Our target is a DUF4258 domain-containing protein from Candidatus Daviesbacteria, possibly just one domain of it: MVIKYTKHVYDKLKLQEIIELKINLKTIAGILKNPNTVDESIEPHQSIGSLSRTLSLSVIWKREDGIIKVITFYPARKGRYESKILRRR

Our starting binder is this nanobody: QVQLAETGGGLVQPGGARTLSCAASESSVSINDMGWYRQAPGKPRELVAEIFDFGFARYGDSLKGRFTISRDNAANTVNLQMNNLAPEDTALYYCNADSFFGGRDTEYWGQGTQVTVSS

Co-folded model of the target and the binder:
Amino acid sequence: MVIKYTKHVYDKLKLQEIIELKINLKTIAGILKNPNTVDESIEPHQSIGSLSRTLSLSVIWKREDGIIKVITFYPARKGRYESKILRRR
Amino acid sequence: QVQLAETGGGLVQPGGARTLSCAASESSVSINDMGWYRQAPGKPRELVAEIFDFGFARYGDSLKGRFTISRDNAANTVNLQMNNLAPEDTALYYCNADSFFGGRDTEYWGQGTQVTVSS
Repeated sequence: MVIKYTKHVYDKLKLQEIIELKINLKTIAGILKNPNTVDESIEPHQSIGSLSRTLSLSVIWKREDGIIKVITFYPARKGRYESKILRRR
Repeated sequence: QVQLAETGGGLVQPGGARTLSCAASESSVSINDMGWYRQAPGKPRELVAEIFDFGFARYGDSLKGRFTISRDNAANTVNLQMNNLAPEDTALYYCNADSFFGGRDTEYWGQGTQVTVSS
């Protein structure tokens, strides 16, 4: 799996709140490799995985030329983004 | 506390255009994404468009190509340009925003603005 990241992702990873949650490139890649939930019904796609007992991470990505490009990511309470996926239908 | 204020609703003729705007109140918190949902009478609320903090957008399948979402960073405002409107676009349109700050996340909804498409 070849993953590339936008400059926005690199910049967002430097934010103190993101550092304190221990979110890094390994976290994002792990979710893309083994997500709890995936929505590929629209582009960009969304993969969701666990950060902790109470938090999840939503990863927004698209496929370009066989490569996964991560656009952005969002931490949230578990269930939050899964509920948004259901509302989008 | 963030408050969302929708504007731009009203009556429009078929084939017409309309721009909806949603302004978030002054905020000391980071807004992750903003978007628009709509609900017609007797139907479930559905996604129209959302825009992420990087400005990348997603649209509901049936709306692609007619609607465009954009975000004005300076005004903390999201706009929905709606073109070639048809009676099936008649609905109450809601602004939605998500924030994450200090280990907490919060979802915000506006009160809605009505768009009515009729001849």

The site spans several target strands, carrying I60, I71, T72 and Y74, and the helices beside them, carrying H8, K12, R80 and K84. The nanobody reaches it with all three CDR loops. We number each chain sequentially, without an antibody numbering scheme. Every structure and binding outcome here comes from computation, and none has been measured.

We begin in CDR3, with D to E at position 98. The predicted effect is weaker binding. The binder's D98 forms salt bridges with target R80 and K84, while the glutamate version yields no reliable pose. The charge is unchanged, so the extra length may be the trouble, and we keep aspartate.

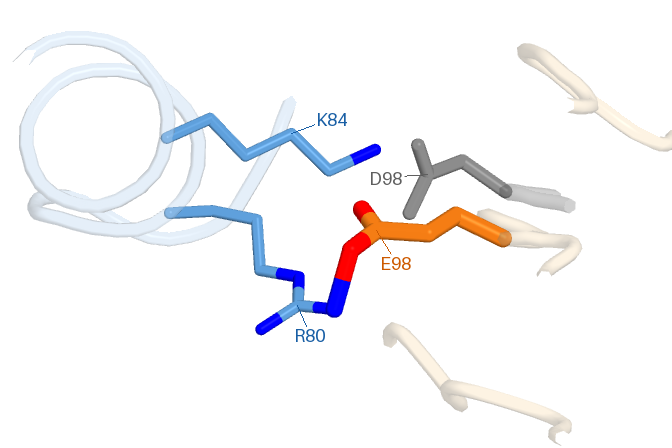
D to E at position 98 beside target R80 and K84, with the old side chain gray, the new one orange and target residues blue. These views use one predicted model apiece and draw its polar contacts as dashes; the text follows the consensus of the predictions, so the two can differ.

Next come two edits together, S to Y at position 30 in CDR1 and F to S at position 54 in CDR2. Predicted binding moves sharply upward. Serine 30 has no lasting contact, whereas tyrosine lies against target K12. At 54, serine touches target H8 and I71, as phenylalanine does. Added surface at 30 or less crowding at 54 could be responsible, and this trial cannot separate them. We carry both forward.

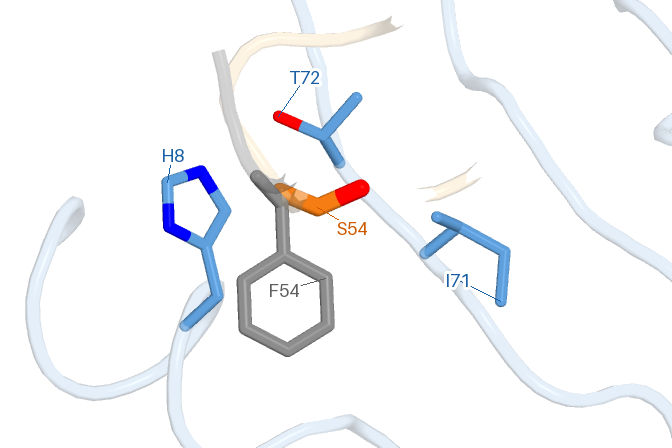
F to S at position 54, with target H8, I71 and T72.

Now take D to H at position 53, in CDR2. Against the best design so far, predicted affinity is much lower. The aspartate hydrogen-bonds to target H8, T72 and Y74 and pairs with the charge of K12. With histidine, the model cannot place the binder confidently. A bulkier ring probably fits this polar spot poorly.

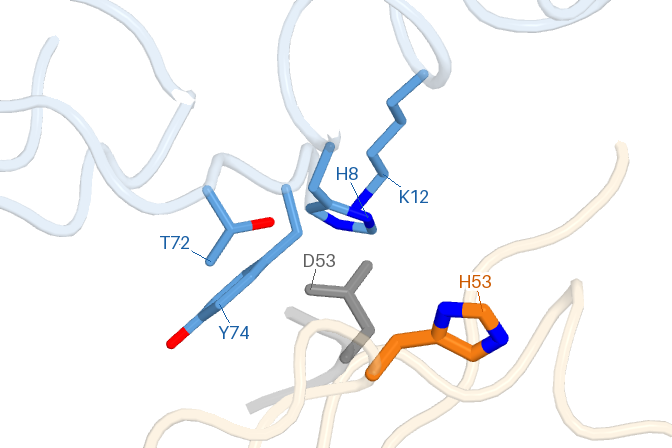
D to H at position 53, with target H8, K12, T72 and Y74.

Changing D to I at position 33, in CDR1, is predicted to help binding greatly. Aspartate touches target Y74 and makes a salt bridge with K84. Isoleucine gives up that bridge and nestles against both Y74 and Y81, which suggests that these rings prefer a hydrophobic neighbor. Around it, binder N32 and D98 gain hydrogen bonds to target K12 and Y81, while binder D53 loses its bonds to Y74. This becomes the best design so far.

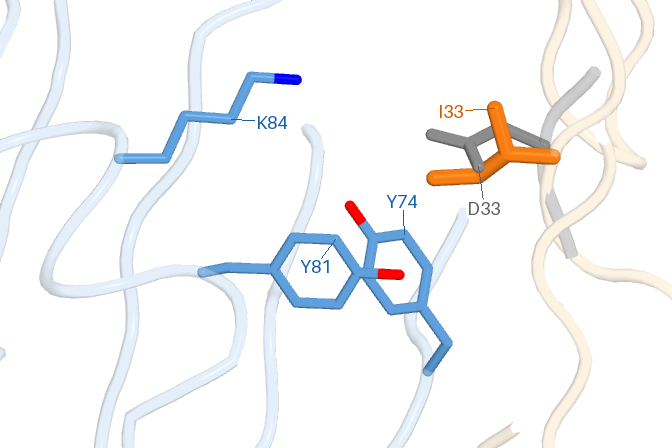
D to I at position 33, with target Y74, Y81 and K84.

With D to N at position 53, binding is predicted to be neither stronger nor weaker. Asparagine keeps the hydrogen bond and packing with target H8, but loses the bond to T72 and the salt bridge with K12. The charge therefore seems dispensable, provided a polar group of about this size still meets H8. Aspartate stays.

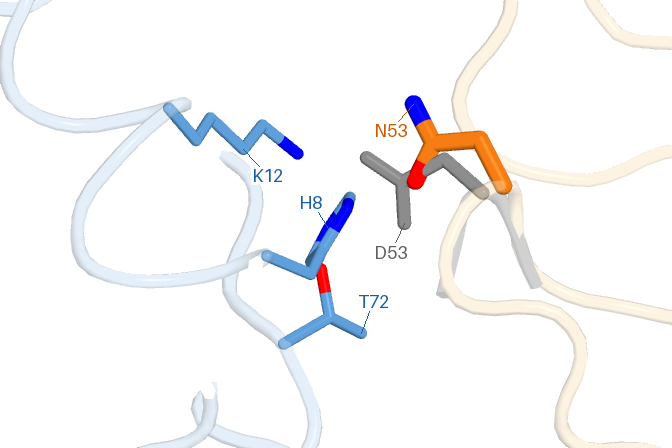
D to N at position 53, with target H8, K12 and T72.

For F to K at position 52, in CDR2, the predicted direction is steeply downward. Phenylalanine rests on a patch formed by target P44, I60, T72 and Y74. Of these, lysine keeps only Y74, and it hydrogen-bonds to the backbone of target I85 and R87 as the whole pose shifts. A flexible, charged chain appears to be a poor substitute for a ring on this largely nonpolar surface.

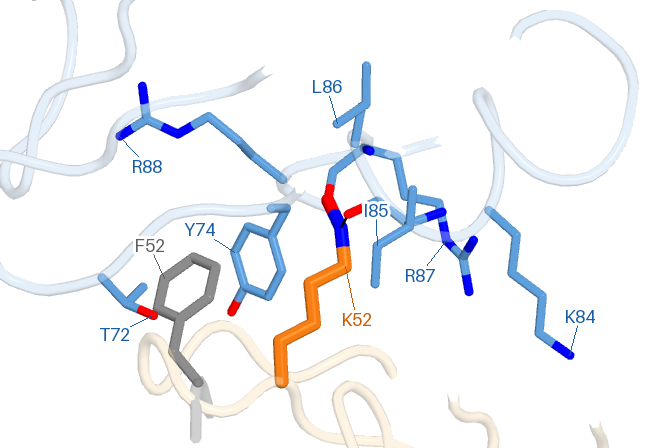
F to K at position 52, with target residues including T72, Y74, I85 and R87.

The variant with S to D at position 54 has far lower predicted affinity than the best design so far. Both side chains touch target H8 and I71, so the local contacts do not explain the drop. Possibly a charge is costly to bury against I71, especially next to the binder's own D53.

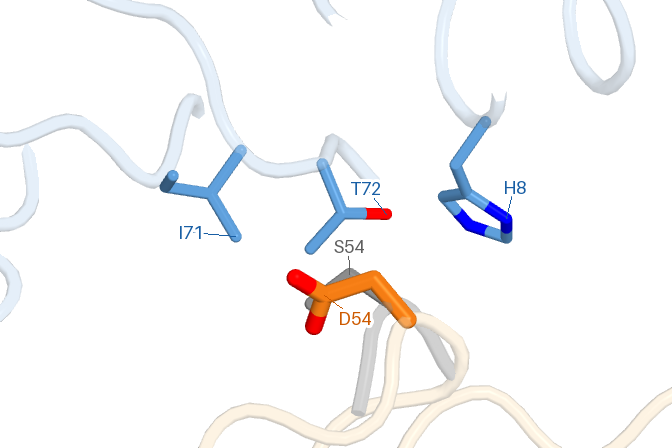
S to D at position 54, with target H8, I71 and T72.

Changing F to N at position 56, also in CDR2, is expected to be neutral for binding. Phenylalanine leans on target I71, and so does asparagine. An aromatic ring seems unnecessary for this contact, but with nothing gained, we keep it.

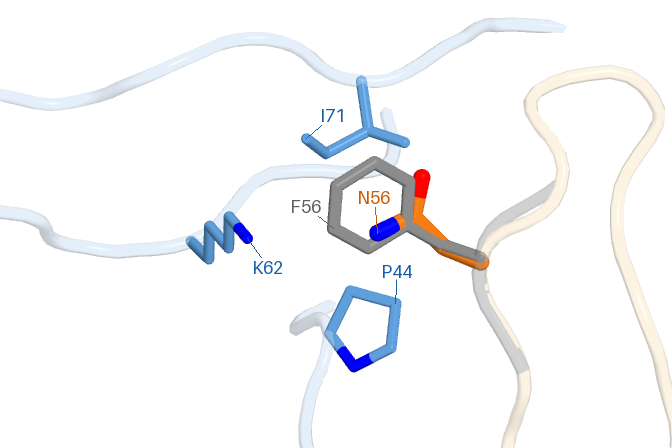
F to N at position 56, with target P44, K62 and I71.

Here is another pair, F to D at position 52 and S to M at position 54. The computed effect is much weaker binding. Aspartate touches and hydrogen-bonds to target Y74 but abandons P44, I60 and T72. Methionine keeps target H8 and I71 and adds T72. Losing the ring is a plausible cause, given the lysine result, though either edit could contribute.

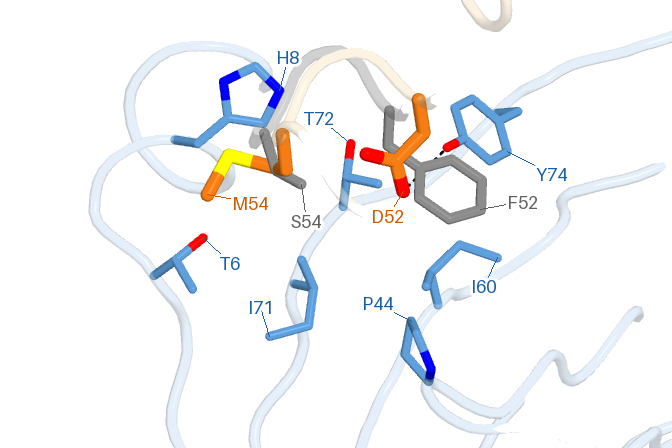
F to D at position 52 and S to M at position 54, with target residues including H8, P44, I60, I71, T72 and Y74.

We then combine S to L at position 54 with R to K at position 58. Predicted binding falls a long way. Beforehand, serine touches target H8 and I71, while arginine lies against target I42 and hydrogen-bonds to the backbone of P44. Afterward, there is no trustworthy pose to inspect. Leucine may crowd its spot, or lysine may fail to replace arginine's broad, flat tip, and we cannot tell which.

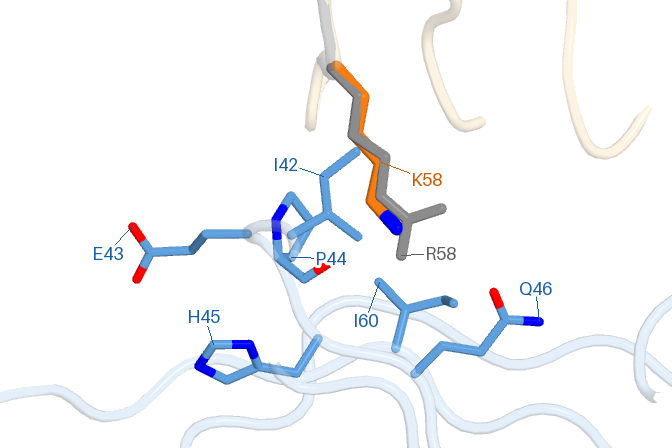
R to K at position 58, with the variant laid onto the earlier design's pose near target I42, E43 and P44.

With F to S at position 52, predicted affinity is lower than for the best design so far. Serine only grazes target T72 and Y74, and leaves P44 and I60 behind. The loss is milder than with lysine, but this time no charge is introduced, so the ring's coverage itself appears to matter.

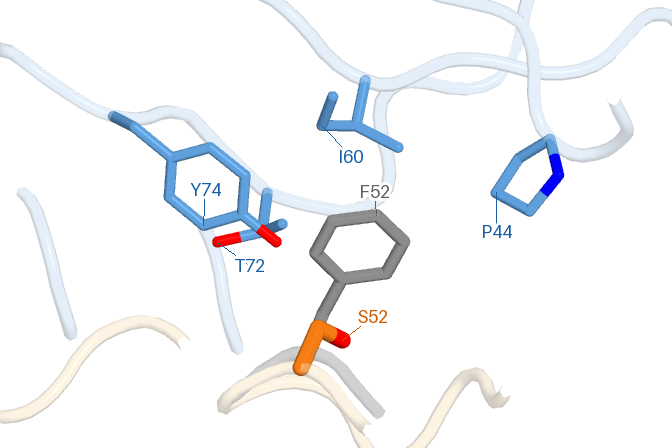
F to S at position 52, with target P44, I60, T72 and Y74.

Changing D to G at position 53 is predicted to hurt binding badly. Glycine hardly reaches target H8, and the hydrogen bonds to H8 and T72 disappear along with the K12 salt bridge. It may also loosen the loop. Taken with histidine and asparagine, this points to a need for a compact polar side chain that engages H8.

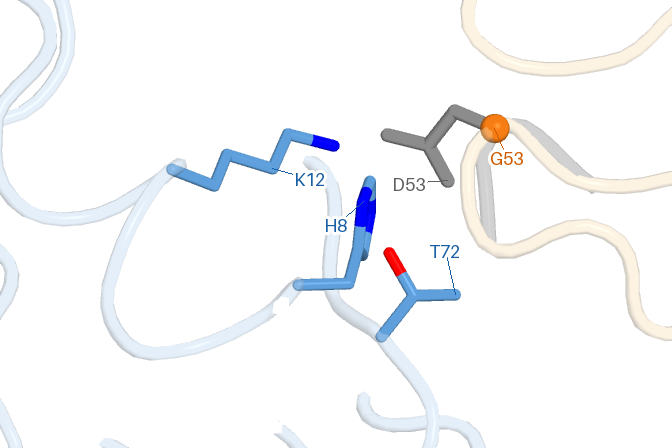
D to G at position 53, with target H8, K12 and T72.

Now we reverse an earlier edit, with Y to S at position 30. The expected effect is weaker binding. In the best design so far, tyrosine covers target K12 and L15, and serine holds on to neither. This isolates a contribution from the tyrosine, probably from its ring lying against their nonpolar carbons. What serine 54 adds by itself remains unknown.

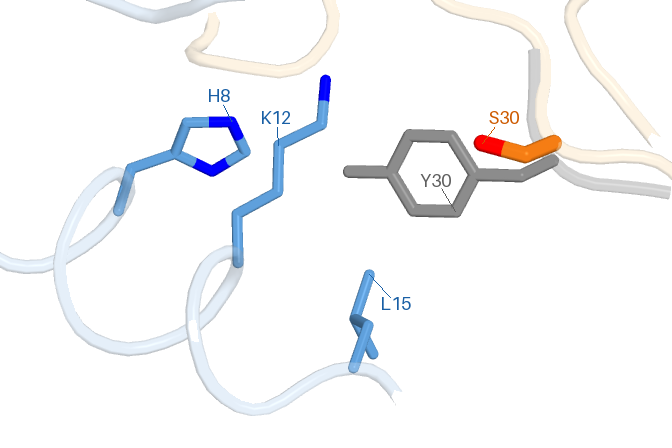
Y to S at position 30, with target H8, K12 and L15.

For T to Y at position 106, in CDR3, predicted binding goes up. Neither residue makes a persistent contact with the target at this stage, and binder D105 even loses its salt bridge with target R80. The contacts do not account for the gain, though an effect on the loop's shape is conceivable. We carry the tyrosine forward in the best design so far.

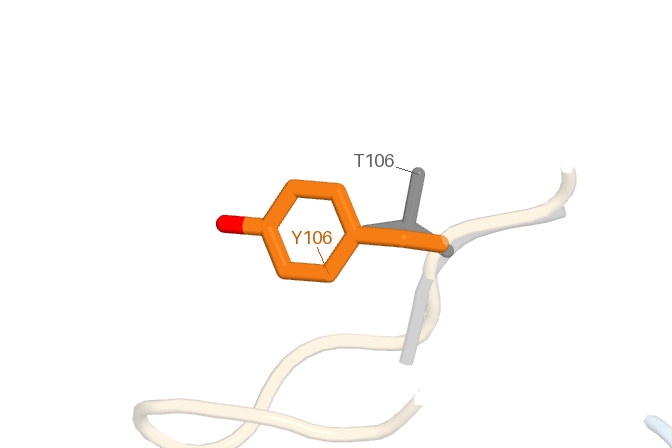
T to Y at position 106, with no target residue close enough to be drawn.

The variant with G to P at position 103 has lower predicted affinity. Glycine just brushes target L55 and R77, and proline brushes only L55. More telling, perhaps, binder I33 and D98 both lose their hold on target Y81. Proline restricts the backbone, so it may reshape CDR3 in a way that disturbs contacts farther off.

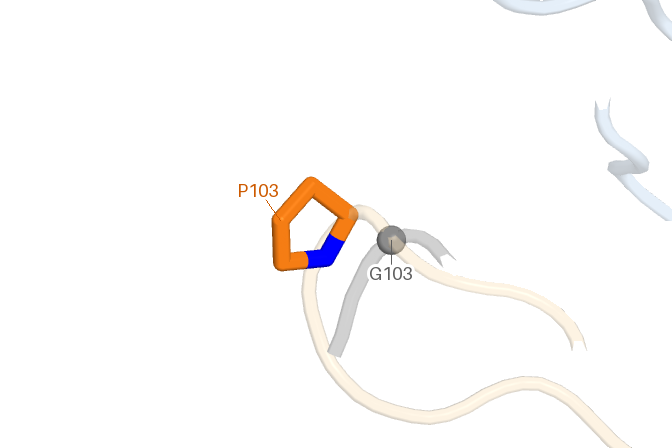
G to P at position 103, with no target residue close enough to be drawn.

Changing F to T at position 100, in CDR3, is expected to cost a great deal of binding. Phenylalanine spreads across target L55, P75 and A76. Threonine keeps only P75, adding a hydrogen bond to its backbone. That bond apparently cannot make up for leaving much of a hydrophobic patch uncovered.

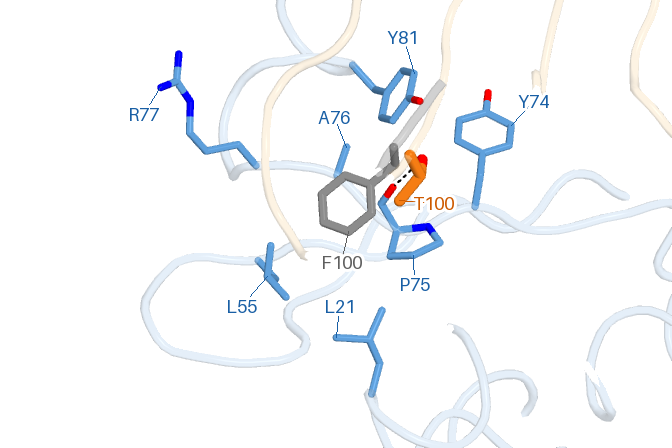
F to T at position 100, with target residues including L55, P75 and A76.

With D to E at position 105, binding is predicted to get weaker. Aspartate sits against target A76, R77 and R80 and hydrogen-bonds to the backbone of R77. Glutamate keeps that bond and gains a salt bridge with R80, but no longer packs against R77. The shorter chain may simply fit more snugly, and an added salt bridge is no guarantee of improvement.

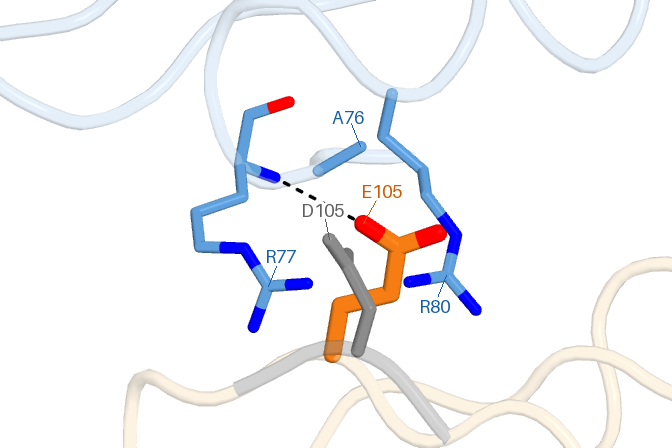
D to E at position 105, with target A76, R77 and R80.

For F to D at position 56, predicted binding moves neither up nor down to any clear degree. Aspartate preserves the contact with target I71 and adds a salt bridge with K62. Like asparagine, it suggests a tolerant position, perhaps exposed enough that water weakens the charge pairing. Phenylalanine stays.

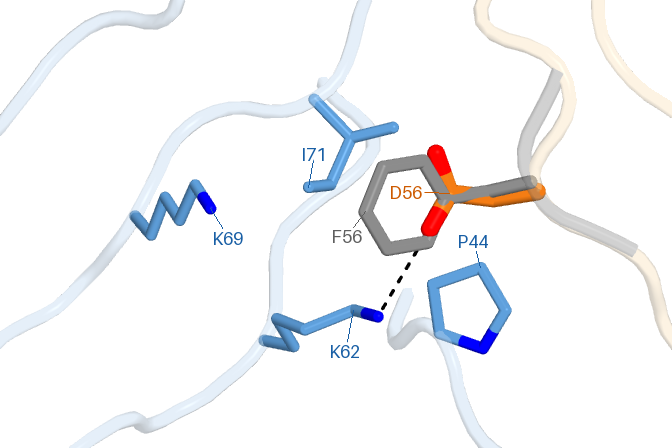
F to D at position 56, with target P44, K62, K69 and I71.

With F to Q at position 100, predicted affinity is far below that of the best design so far. Glutamine touches target P75 but loses L55 and A76, just as threonine does. Since a longer polar chain fares no better than a short one, the patch seems to call for a broad hydrophobic face.

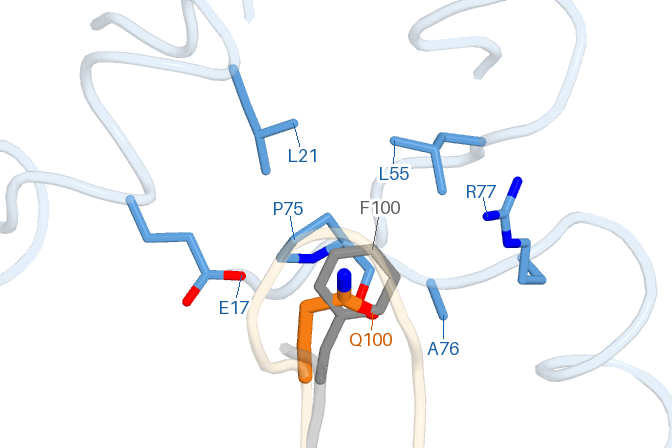
F to Q at position 100, with target residues including L55, P75 and A76.

The best design overall therefore carries S to Y at position 30, D to I at position 33, F to S at position 54 and T to Y at position 106. Its interface is modelled with confidence, and it is predicted to bind far better than the starting nanobody.

Here is its sequence: QVQLAETGGGLVQPGGARTLSCAASESSVYINIMGWYRQAPGKPRELVAEIFDSGFARYGDSLKGRFTISRDNAANTVNLQMNNLAPEDTALYYCNADSFFGGRDYEYWGQGTQVTVSS

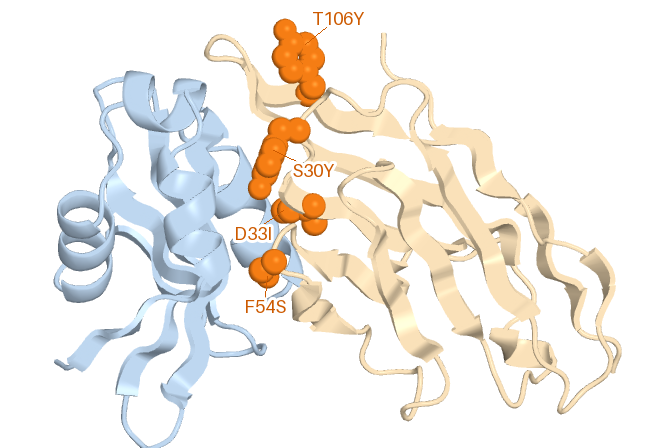
The whole final complex, with the target pale blue, the binder pale orange and side chains that differ from the start as orange spheres.

So what does this target want from a binder? The predictions favor covering its nonpolar patches. That means binder F52 over target P44, I60, T72 and Y74, and binder F100 over target L55, P75 and A76. It also means a hydrophobic residue like I33 against target Y74 and Y81, and a ring like Y30 against target K12 and L15.

Among the binder's polar positions, the predictions favor aspartate or asparagine at 53, facing target H8, and aspartate over glutamate at 98 and 105, near target R80. Serine is the best-supported choice at 54, although the larger hydrophobic residues there, like lysine at 58, are only compared alongside other edits. Position 56 accepts an aromatic, a polar or an acidic side chain, and tyrosine is favored at 106 for reasons the contacts do not reveal.

The predictions argue against polar or charged replacements for the rings at 52 and 100, histidine or glycine at 53, aspartate at 54 and proline at 103. Although this site is rich in lysine and arginine, they favor a close fit and good hydrophobic coverage over collecting more salt bridges.